Side-chain swaps in a minibinder against a DUF2147 protein

A leucine followed by two glycines forms a short loop between two strands of the target, a DUF2147 domain-containing protein from Methylobacterium. An 89-residue minibinder is modelled against this loop and the strand leaving it.

Target sequence: MHRVMIALLALTMPALAEPKLDPSGTWLTPGGDAHIRISRCGGGYCGTVAKILTGETRDVNNPDPALRGRSLVGVALSSDMHPTLEGWEGSLYNFRDGKTYTGKLAMKSQNALELAGCVLGGLICKRQVWSRVN

Starting binder: MVTADYEKHPDGSAKLTLDEEDMERARFIVTVRPVLDGDPNVKKRRIIIKADEGVLENFVKPGYTEDEIVSTIEDFMPNAKVILGPPEQ

Folding the sequences together gives this model.
């Protein structure tokens, strides 16, 4: 009687982590009017105005009259973009209309960032695509 | 030619997503109508968005006044004409 010993290797397969696209960097808004810097902050991302290329350079539509004279450069558009299954979600300040939206960010590619802002409880949404500067 | 993404939710509501370029270029007619069917203590409104190539109908959730709906749409969609339609008709 021949005994065959088969060593059973319990192979735990490592979870293969897919590379995530990183929204960090400088982004060009549609129409080419501003650079926005996105960087890590907290457990998510923050966005600030890095440069105004054309148009109004002051925060003239801000709901606080005391802030309307300030330069847009350095203004926070978001400080709370937290991860979701499809990308990031948080508050987005729009200096063009002075309003803050609940917004969603998603990477379409390494160099294309989709933003969507909605009104009326998510009924109507406006979509922009930003292109990477660096 | 306006292209819209339409997502239907389980509660019968839907999300309409438009490219910003289309919102700036195209003209929309937005009709807001009271919904008379159902509980009279729950004020629902139907919104109908018309563009050259399509129509979207949906409900606005309770908790928005008529003035809030109109001002929100006028600000968000500056090329939209907002019409207050009759109930049921």
């Amino acid at each position: 009687m021949h005994r065959v010993m088969i060593a059973l290797l319990a192979l735990t397969m490592p979870a293969l982590a897919e590379p995530k696209l990183d929204p960090s960097g400088t982004w060009l808004t549609p129409g080419g009017d501003a650079h926005i810097r996105i960087s890590r902050c907290g457990g998510g991302y923050c966005g600030t105005v890095a440069k105004i290329l054309t148009g109004e350079t002051r925060d003239v539509n801000n709901p606080d009259p005391a802030l309307r004279g300030r330069s847009l450069v350095g203004v926070a558009l978001s400080s709370d973009m937290h991860p979701t299954l499809e990308g990031w979600e948080g508050s987005l300040y729009n200096f063009r209309d002075g309003k803050t939206y609940t917004g969603k960010l998603a990477m379409k590619s390494q160099n294309a960032l989709e933003l969507a802002g909605c009104v009326l409880g998510g009924l109507i949404c406006k979509r922009q695509v930003w292109s990477r500067v660096n | 030619m306006v292209t819209a993404d339409y997502e239907k939710h389980p509660d019968g509501s839907a999300k309409l997503t438009l490219d910003e370029e289309d919102m700036e270029r195209a003209r929309f007619i937005v009709t807001v109508r009271p919904v008379l069917d159902g509980d009279p203590n729950v004020k629902k409104r139907r919104i109908i968005i018309k563009a050259d190539e399509g129509v979207l109908e949906n409900f606005v959730k309770p908790g928005y006044t008529e003035d809030e709906i109109v001002s929100t749409i006028e600000d968000f969609m500056p090329n939209a004409k907002v019409i207050l339609g009759p109930p049921e008709q």

All structures and effects here come from a model that predicts the complex and rates its interface, and none is confirmed by experiment.

At the start, binder strand 2 pairs through its backbone with target Leu123, Cys125 and Arg127. Binder helix 2 covers the loop leucine, Leu120, and reaches target Lys99 and Tyr101. Each mutant is made from the parent, the best design so far, and compared with it.

Ala14Phe, in strand 2, leaves predicted affinity about the same. Alanine only grazes target Gly122 and Leu123, and the much larger ring still only grazes Leu123. The added bulk finds no real packing partner, and the parent stays.

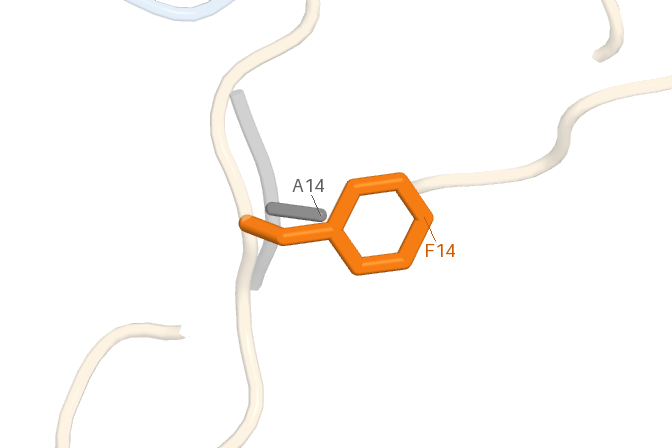
Ala14Phe, with the old binder laid onto the new pose, the old side chain gray and the new one orange; target residues, blue in close-ups, are too distant to draw here. The close-ups each come from a single predicted structure, whose polar contacts are dashed; a bond that most other predictions lack is treated as absent in the text.

Asp5Ala/Ile47Leu performs on a par with the parent in silico. Position 5, in strand 1, gives up its salt bridge to target Arg127. In strand 4, packing against target Leu123 gives way to glancing contact with Leu120, Leu123 and Ile124. Neither original contact appears essential, and neither swap is kept.

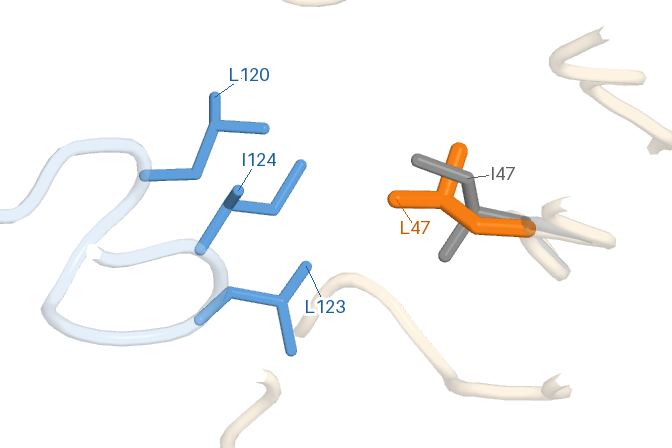
Ile47Leu near target Leu120, Leu123 and Ile124, with the old binder laid onto the new pose.

Leu16Lys/Phe76Ser is predicted to weaken binding greatly. In the parent, Leu16 of strand 2 makes backbone hydrogen bonds to target Leu123 and Cys125, while Phe76 of helix 2 nestles among target Tyr101, Val119, Ile124, Cys125 and Lys126. The mutant cannot be placed reliably, so its contacts are unknown. Replacing either hydrophobic side chain with a polar one could be responsible, and both swaps are dropped.

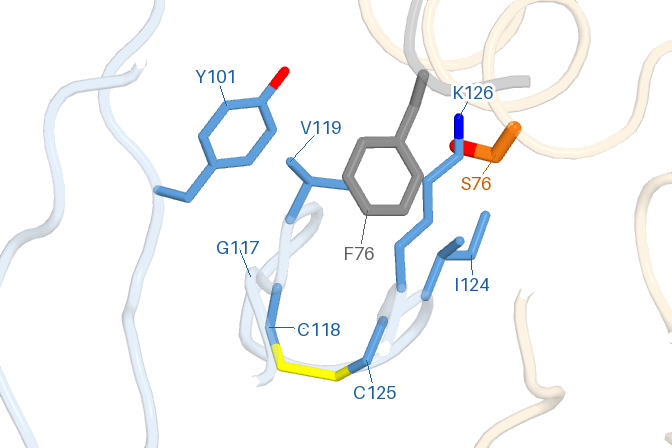
Phe76Ser with target residues including Tyr101, Val119, Ile124 and Lys126.

With Phe76Asn, predicted affinity decreases. Asparagine hydrogen-bonds to target Lys126 but does not reproduce the ring's broad packing. Binder Ile73 also loses target Leu120, while binder Met23 picks up target Ile124. This lone swap suggests that a small amide is a poor substitute for a ring on this largely nonpolar patch. Phe76 stays.

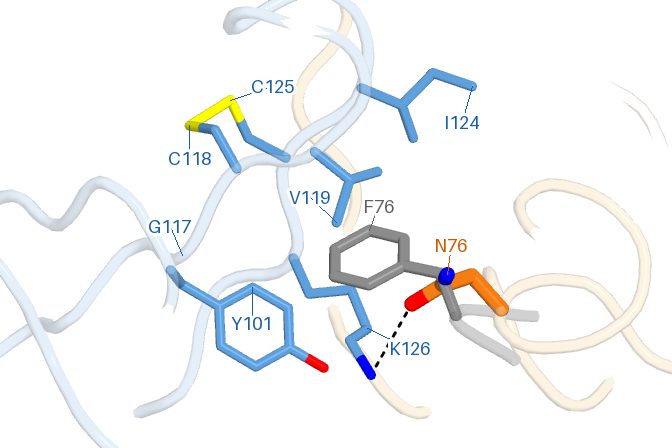
Phe76Asn among target Tyr101, Val119, Ile124, Cys125 and Lys126.

Tyr64Ile/Asp75Val is about as likely to bind as the parent, by the model. At loop position 64, isoleucine still rests on target Leu120 but cannot make tyrosine's hydrogen bond to the Gly121 backbone. In helix 2, valine trades the salt bridge with target Lys99 for packing. Both polar contacts seem dispensable, though new packing of binder Lys15 against target Gly122 and Leu123 may compensate. The parent is unchanged.

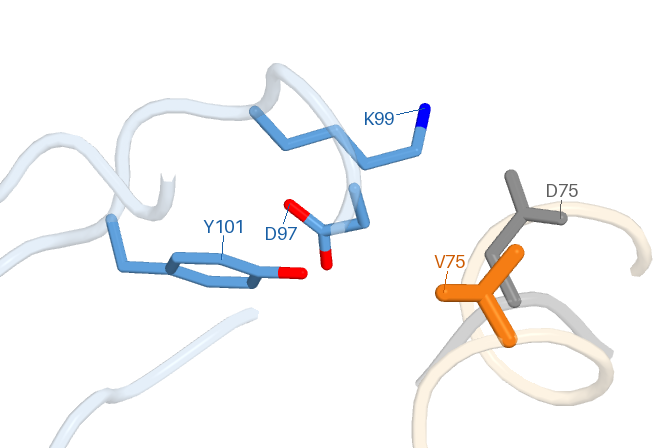
Asp75Val beside target Asp97, Lys99 and Tyr101.

Thr3Asn/Leu18Ile outperforms the parent in silico. Loop position 3 goes from no persistent contact to brushing target Arg127, and position 18 in strand 2 retains its backbone hydrogen bonds to target Cys125 and Arg127. These contacts hardly explain the gain. Beta-branched isoleucine favors strands and may steady the pairing, but neither swap is tested alone. Both enter the new parent.

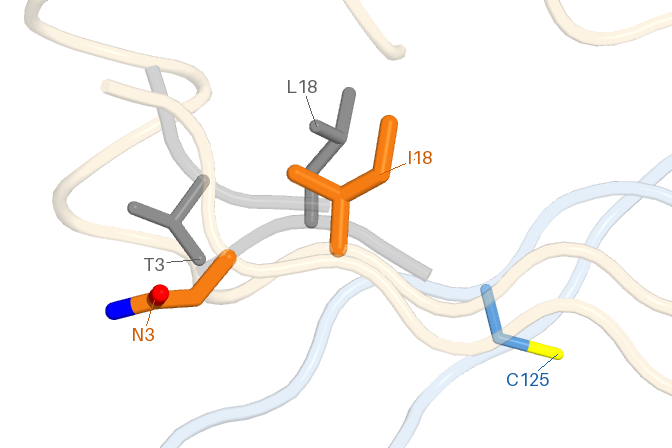
Leu18Ile and Thr3Asn, shown with target Cys125.

Ile18Tyr/Ile73Asp is far less likely to bind, by the model. The parent's Ile18 pairs with the target strand, and its Ile73, in helix 2, lies against target Leu120. No dependable arrangement emerges for the mutant. A ring could crowd the paired strand, and a carboxylate would be costly to bury beside leucine, but the two effects cannot be separated. Neither swap is carried on.

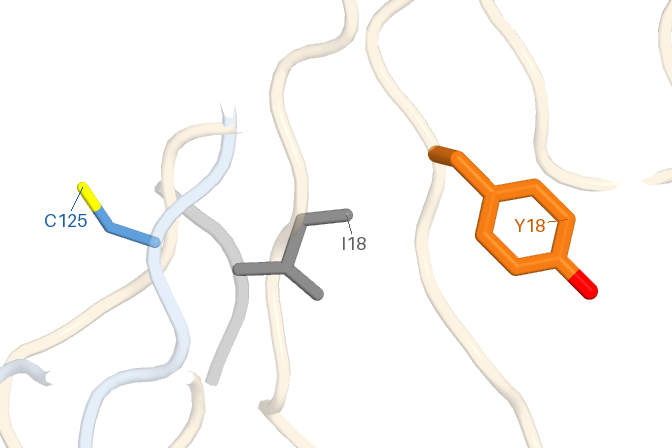
Ile18Tyr near target Cys125, with the mutant laid onto the parent's pose.

Thr17Ile/Phe76Asn is predicted to bind more weakly. In strand 2, isoleucine lies against target Cys125 and Arg127 as threonine does. Asn76 now hydrogen-bonds to target Tyr101 and Lys126 and packs against Val119 and Lys126, but lacks the ring's reach to Gly117, Ile124 and Cys125. Since Phe76Asn also underperforms alone, it is the likelier cause. The parent stands.

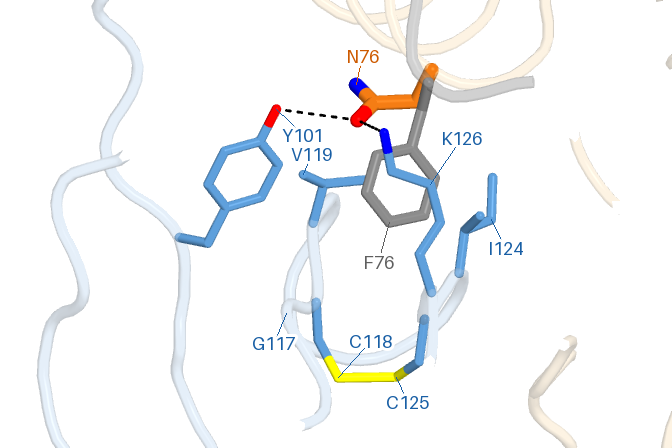
Phe76Asn with target residues including Tyr101, Gly117, Val119 and Lys126.

Asp75Trp makes no appreciable difference to predicted affinity. The salt bridge to target Lys99 is replaced by an indole spread over Lys99, Tyr101 and Val119, while binder Ile73 loses its packing with target Leu120. The gains and losses may cancel, and Asp75 remains.

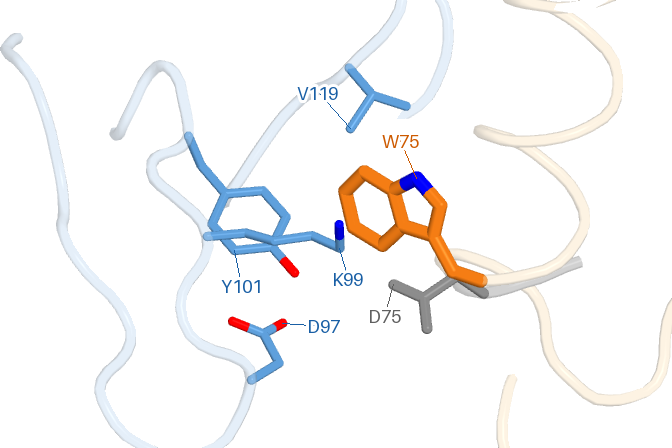
Asp75Trp alongside target Asp97, Lys99, Tyr101 and Val119.

Glu57Met/Phe59Ala, both in strand 5, is predicted to strengthen binding. Glutamate has no lasting target contact, whereas methionine packs against target Leu123; position 59 only skims that leucine before and after. Binder Asn58 leaves Leu123, while binder Lys61 meets it and hydrogen-bonds to the target Leu120 backbone. Binder Ile73 also reaches target Ile124. Better coverage of this hydrophobic stretch plausibly outweighs some lost contact with target Lys126, though the credit belongs to the pair. This mutant becomes the parent.

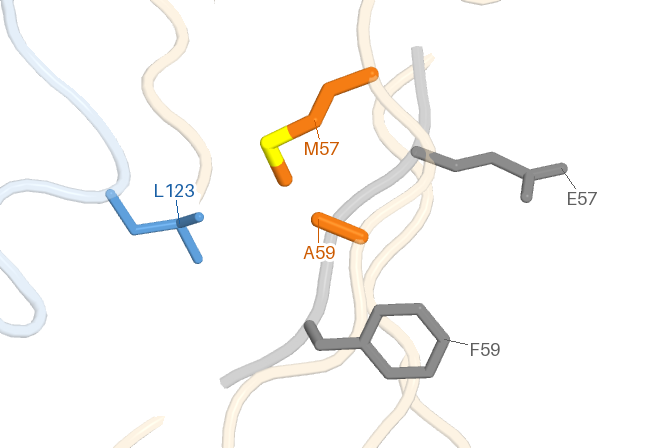
Glu57Met and Phe59Ala near target Leu123, with the old binder laid onto the new pose.

With Asp19Leu/Ile73Arg, predicted affinity decreases sharply. Position 19 in strand 2 loses its salt bridge and packing with target Arg127, which leucine scarcely reaches. Arg73 makes no consistent contact where isoleucine meets target Leu120 and Ile124, and binder Lys61 loses its bond to Leu120. Either the broken ion pair or a charge facing nonpolar surface could account for the fall. Both swaps are discarded.

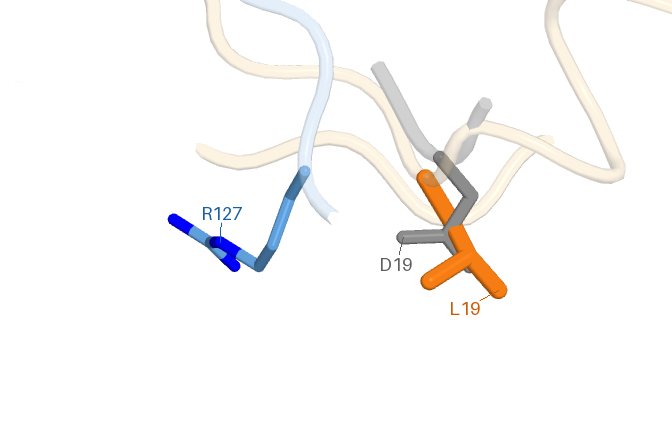
Asp19Leu next to target Arg127.

Ile73Tyr is predicted to bind about as tightly as the parent. Tyrosine keeps the packing against target Leu120 and Ile124, although binder Ile69 loses the former and binder Ile49 the latter. The position apparently accepts a larger uncharged side chain, perhaps at its neighbors' expense. Isoleucine is retained.

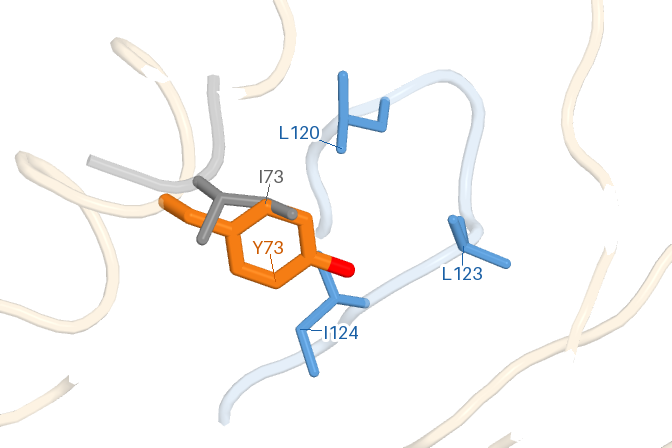
Ile73Tyr with target Leu120, Leu123 and Ile124.

Ala14Met/Asp75Glu roughly matches the parent in silico. Methionine, like alanine, stays at the fringe of target Gly122 and Leu123, and glutamate preserves both the salt bridge and the packing with target Lys99. Binder Phe76 regains a backbone hydrogen bond to target Lys126 without evident benefit. The parent carries on unchanged.

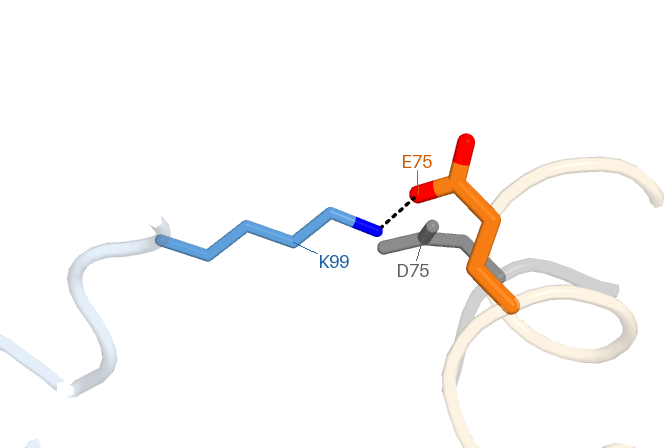
Asp75Glu beside target Lys99.

Met23Gln, in helix 1, is predicted neither to strengthen nor to weaken binding appreciably. Glutamine is similar in length to methionine and leans on target Lys126 as it does, so this contact may depend more on reach than on polarity. Met23 stays.

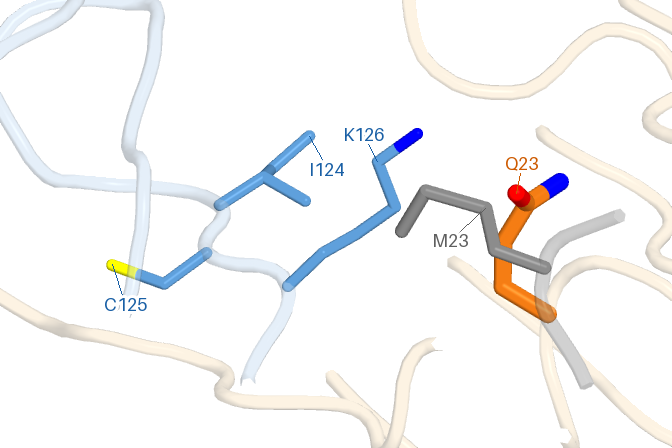
Met23Gln near target Ile124, Cys125 and Lys126.

With Lys15Arg, in strand 2, predicted affinity increases. Both side chains lie against target Cys125 and near the like charge of target Lys104. Arginine additionally packs against Lys104 and hydrogen-bonds to the target Gly122 backbone, while binder Glu20 and Phe76 recover contacts with target Lys126. The longer reach and flat guanidinium group probably suit this spot despite the nearby positive charge. Arg15 joins the parent.

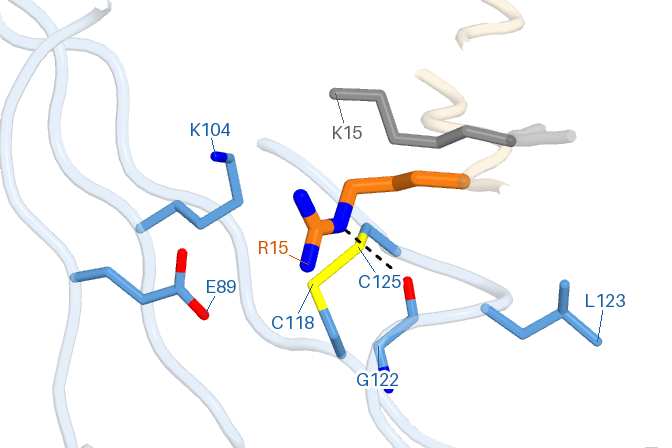
Lys15Arg with target residues including Lys104, Gly122, Leu123 and Cys125.

Glu7Asn/Tyr64Ser underperforms by a wide margin in silico. The strand 1 swap removes a negative charge near target Glu86, which ought to be harmless. Ser64, however, loses both the packing with target Leu120 and the bond to Gly121, and binder Arg15 and Lys61 let go of target Gly122 and Leu123, respectively. Since isoleucine is tolerated at 64, lost nonpolar bulk is the likely cause, though it is not isolated. Neither swap is kept.

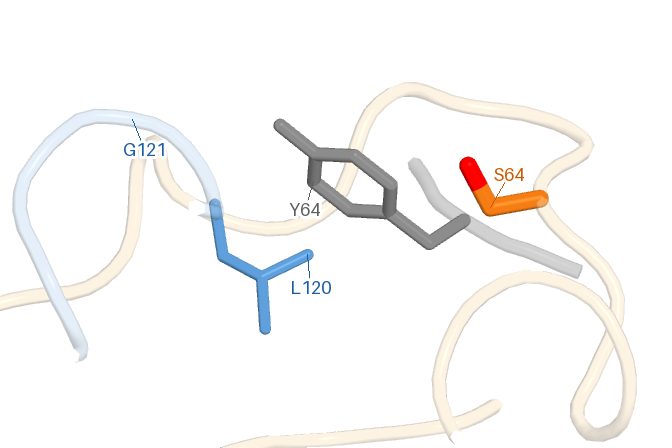
Tyr64Ser beside target Leu120 and Gly121.

Arg15Phe/Ile47Val leaves predicted affinity essentially level. Phenylalanine gives up arginine's hydrogen bond and its packing with target Lys104 and Cys125, but settles against Gly122 and removes the like-charge pairing, which may compensate. Position 47 is marginal to the interface with either side chain. Arginine is apparently not the only option at 15, but the parent stays.

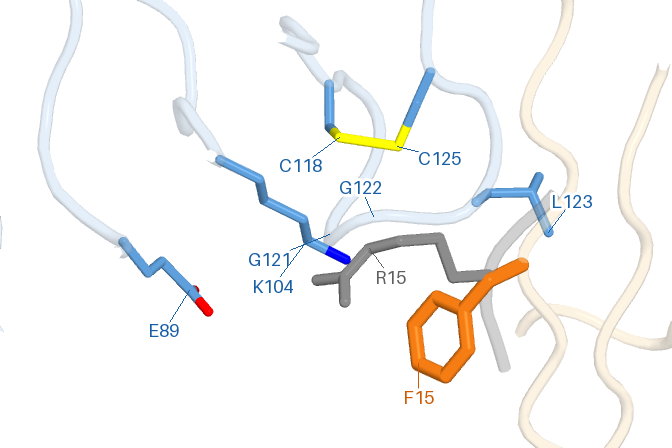
Arg15Phe with target residues including Lys104, Gly121, Gly122 and Cys125.

Ile18Trp/Met23Ile is predicted to bind much more weakly. Tryptophan maintains the backbone pairing and adds packing against target Ile124, and Ile23 still meets target Lys126. Yet binder Ile73 loses target Leu120 and Ile124, and binder Met77 loses Ile124 too. The indole may wedge helix 2 away from the target, although a contribution from Ile23 cannot be excluded. The mutant is set aside.

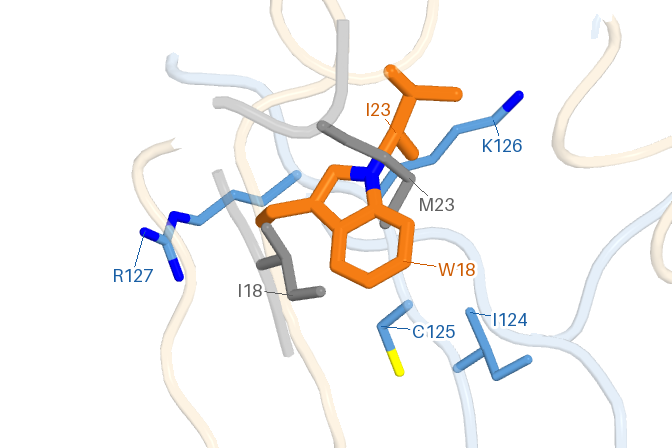
Ile18Trp and Met23Ile along target Ile124, Cys125, Lys126 and Arg127.

Ala14Ile/Asp75Met is, by the model, about as likely to bind as the parent. Ile14 turns a glancing contact with target Leu123 into packing, and Met75 lies against target Lys99 in place of the salt bridge. Binder Ile73 meanwhile loses target Leu120 and Ile124, possibly offsetting any gain. Neither swap is adopted.

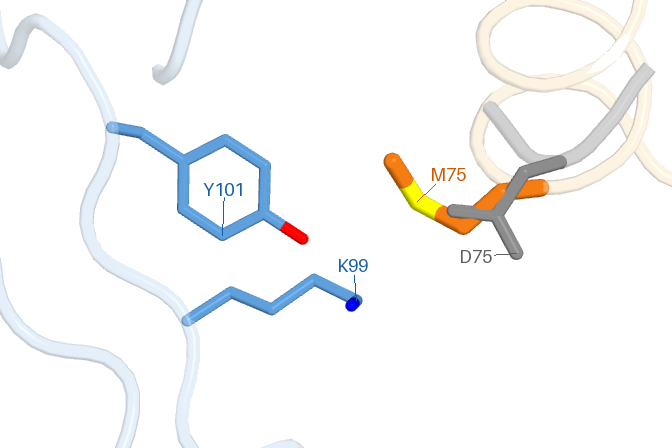
Asp75Met near target Lys99 and Tyr101.

The best design of the series is Thr3Asn/Lys15Arg/Leu18Ile/Glu57Met/Phe59Ala. It is predicted to bind far more tightly than the start, and its interface is modelled with confidence.

Final binder: MVNADYEKHPDGSARLTIDEEDMERARFIVTVRPVLDGDPNVKKRRIIIKADEGVLMNAVKPGYTEDEIVSTIEDFMPNAKVILGPPEQ

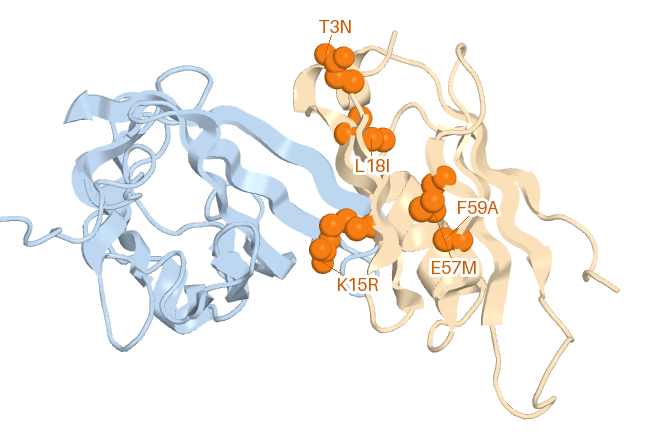
The whole final complex, with the target pale blue, the binder pale orange and the side chains that differ from the start as orange spheres.

The predictions favor a binder that pairs with the target strand from Leu123 to Arg127, through the backbones of binder positions 16, 18 and 20, and surrounds the adjoining loop with nonpolar side chains. Position 76 does best with phenylalanine against target Tyr101, Val119 and Ile124. Positions 64 and 73 suit isoleucine or tyrosine against target Leu120. Methionine at 57, introduced with alanine at 59, covers target Leu123, and isoleucine at 18 is favored together with asparagine at 3.

Around that core, the model prefers arginine to lysine at binder position 15, and the salt bridge from binder Asp19 to target Arg127 seems prudent to keep. Binder positions 5, 14, 47 and 75 tolerate the swaps tried without gain. The clearest thing to avoid is a small polar residue at 76. On the less direct evidence of paired swaps, the predictions also disfavor a charge at 73, a large aromatic at 18 and a small polar side chain at 64.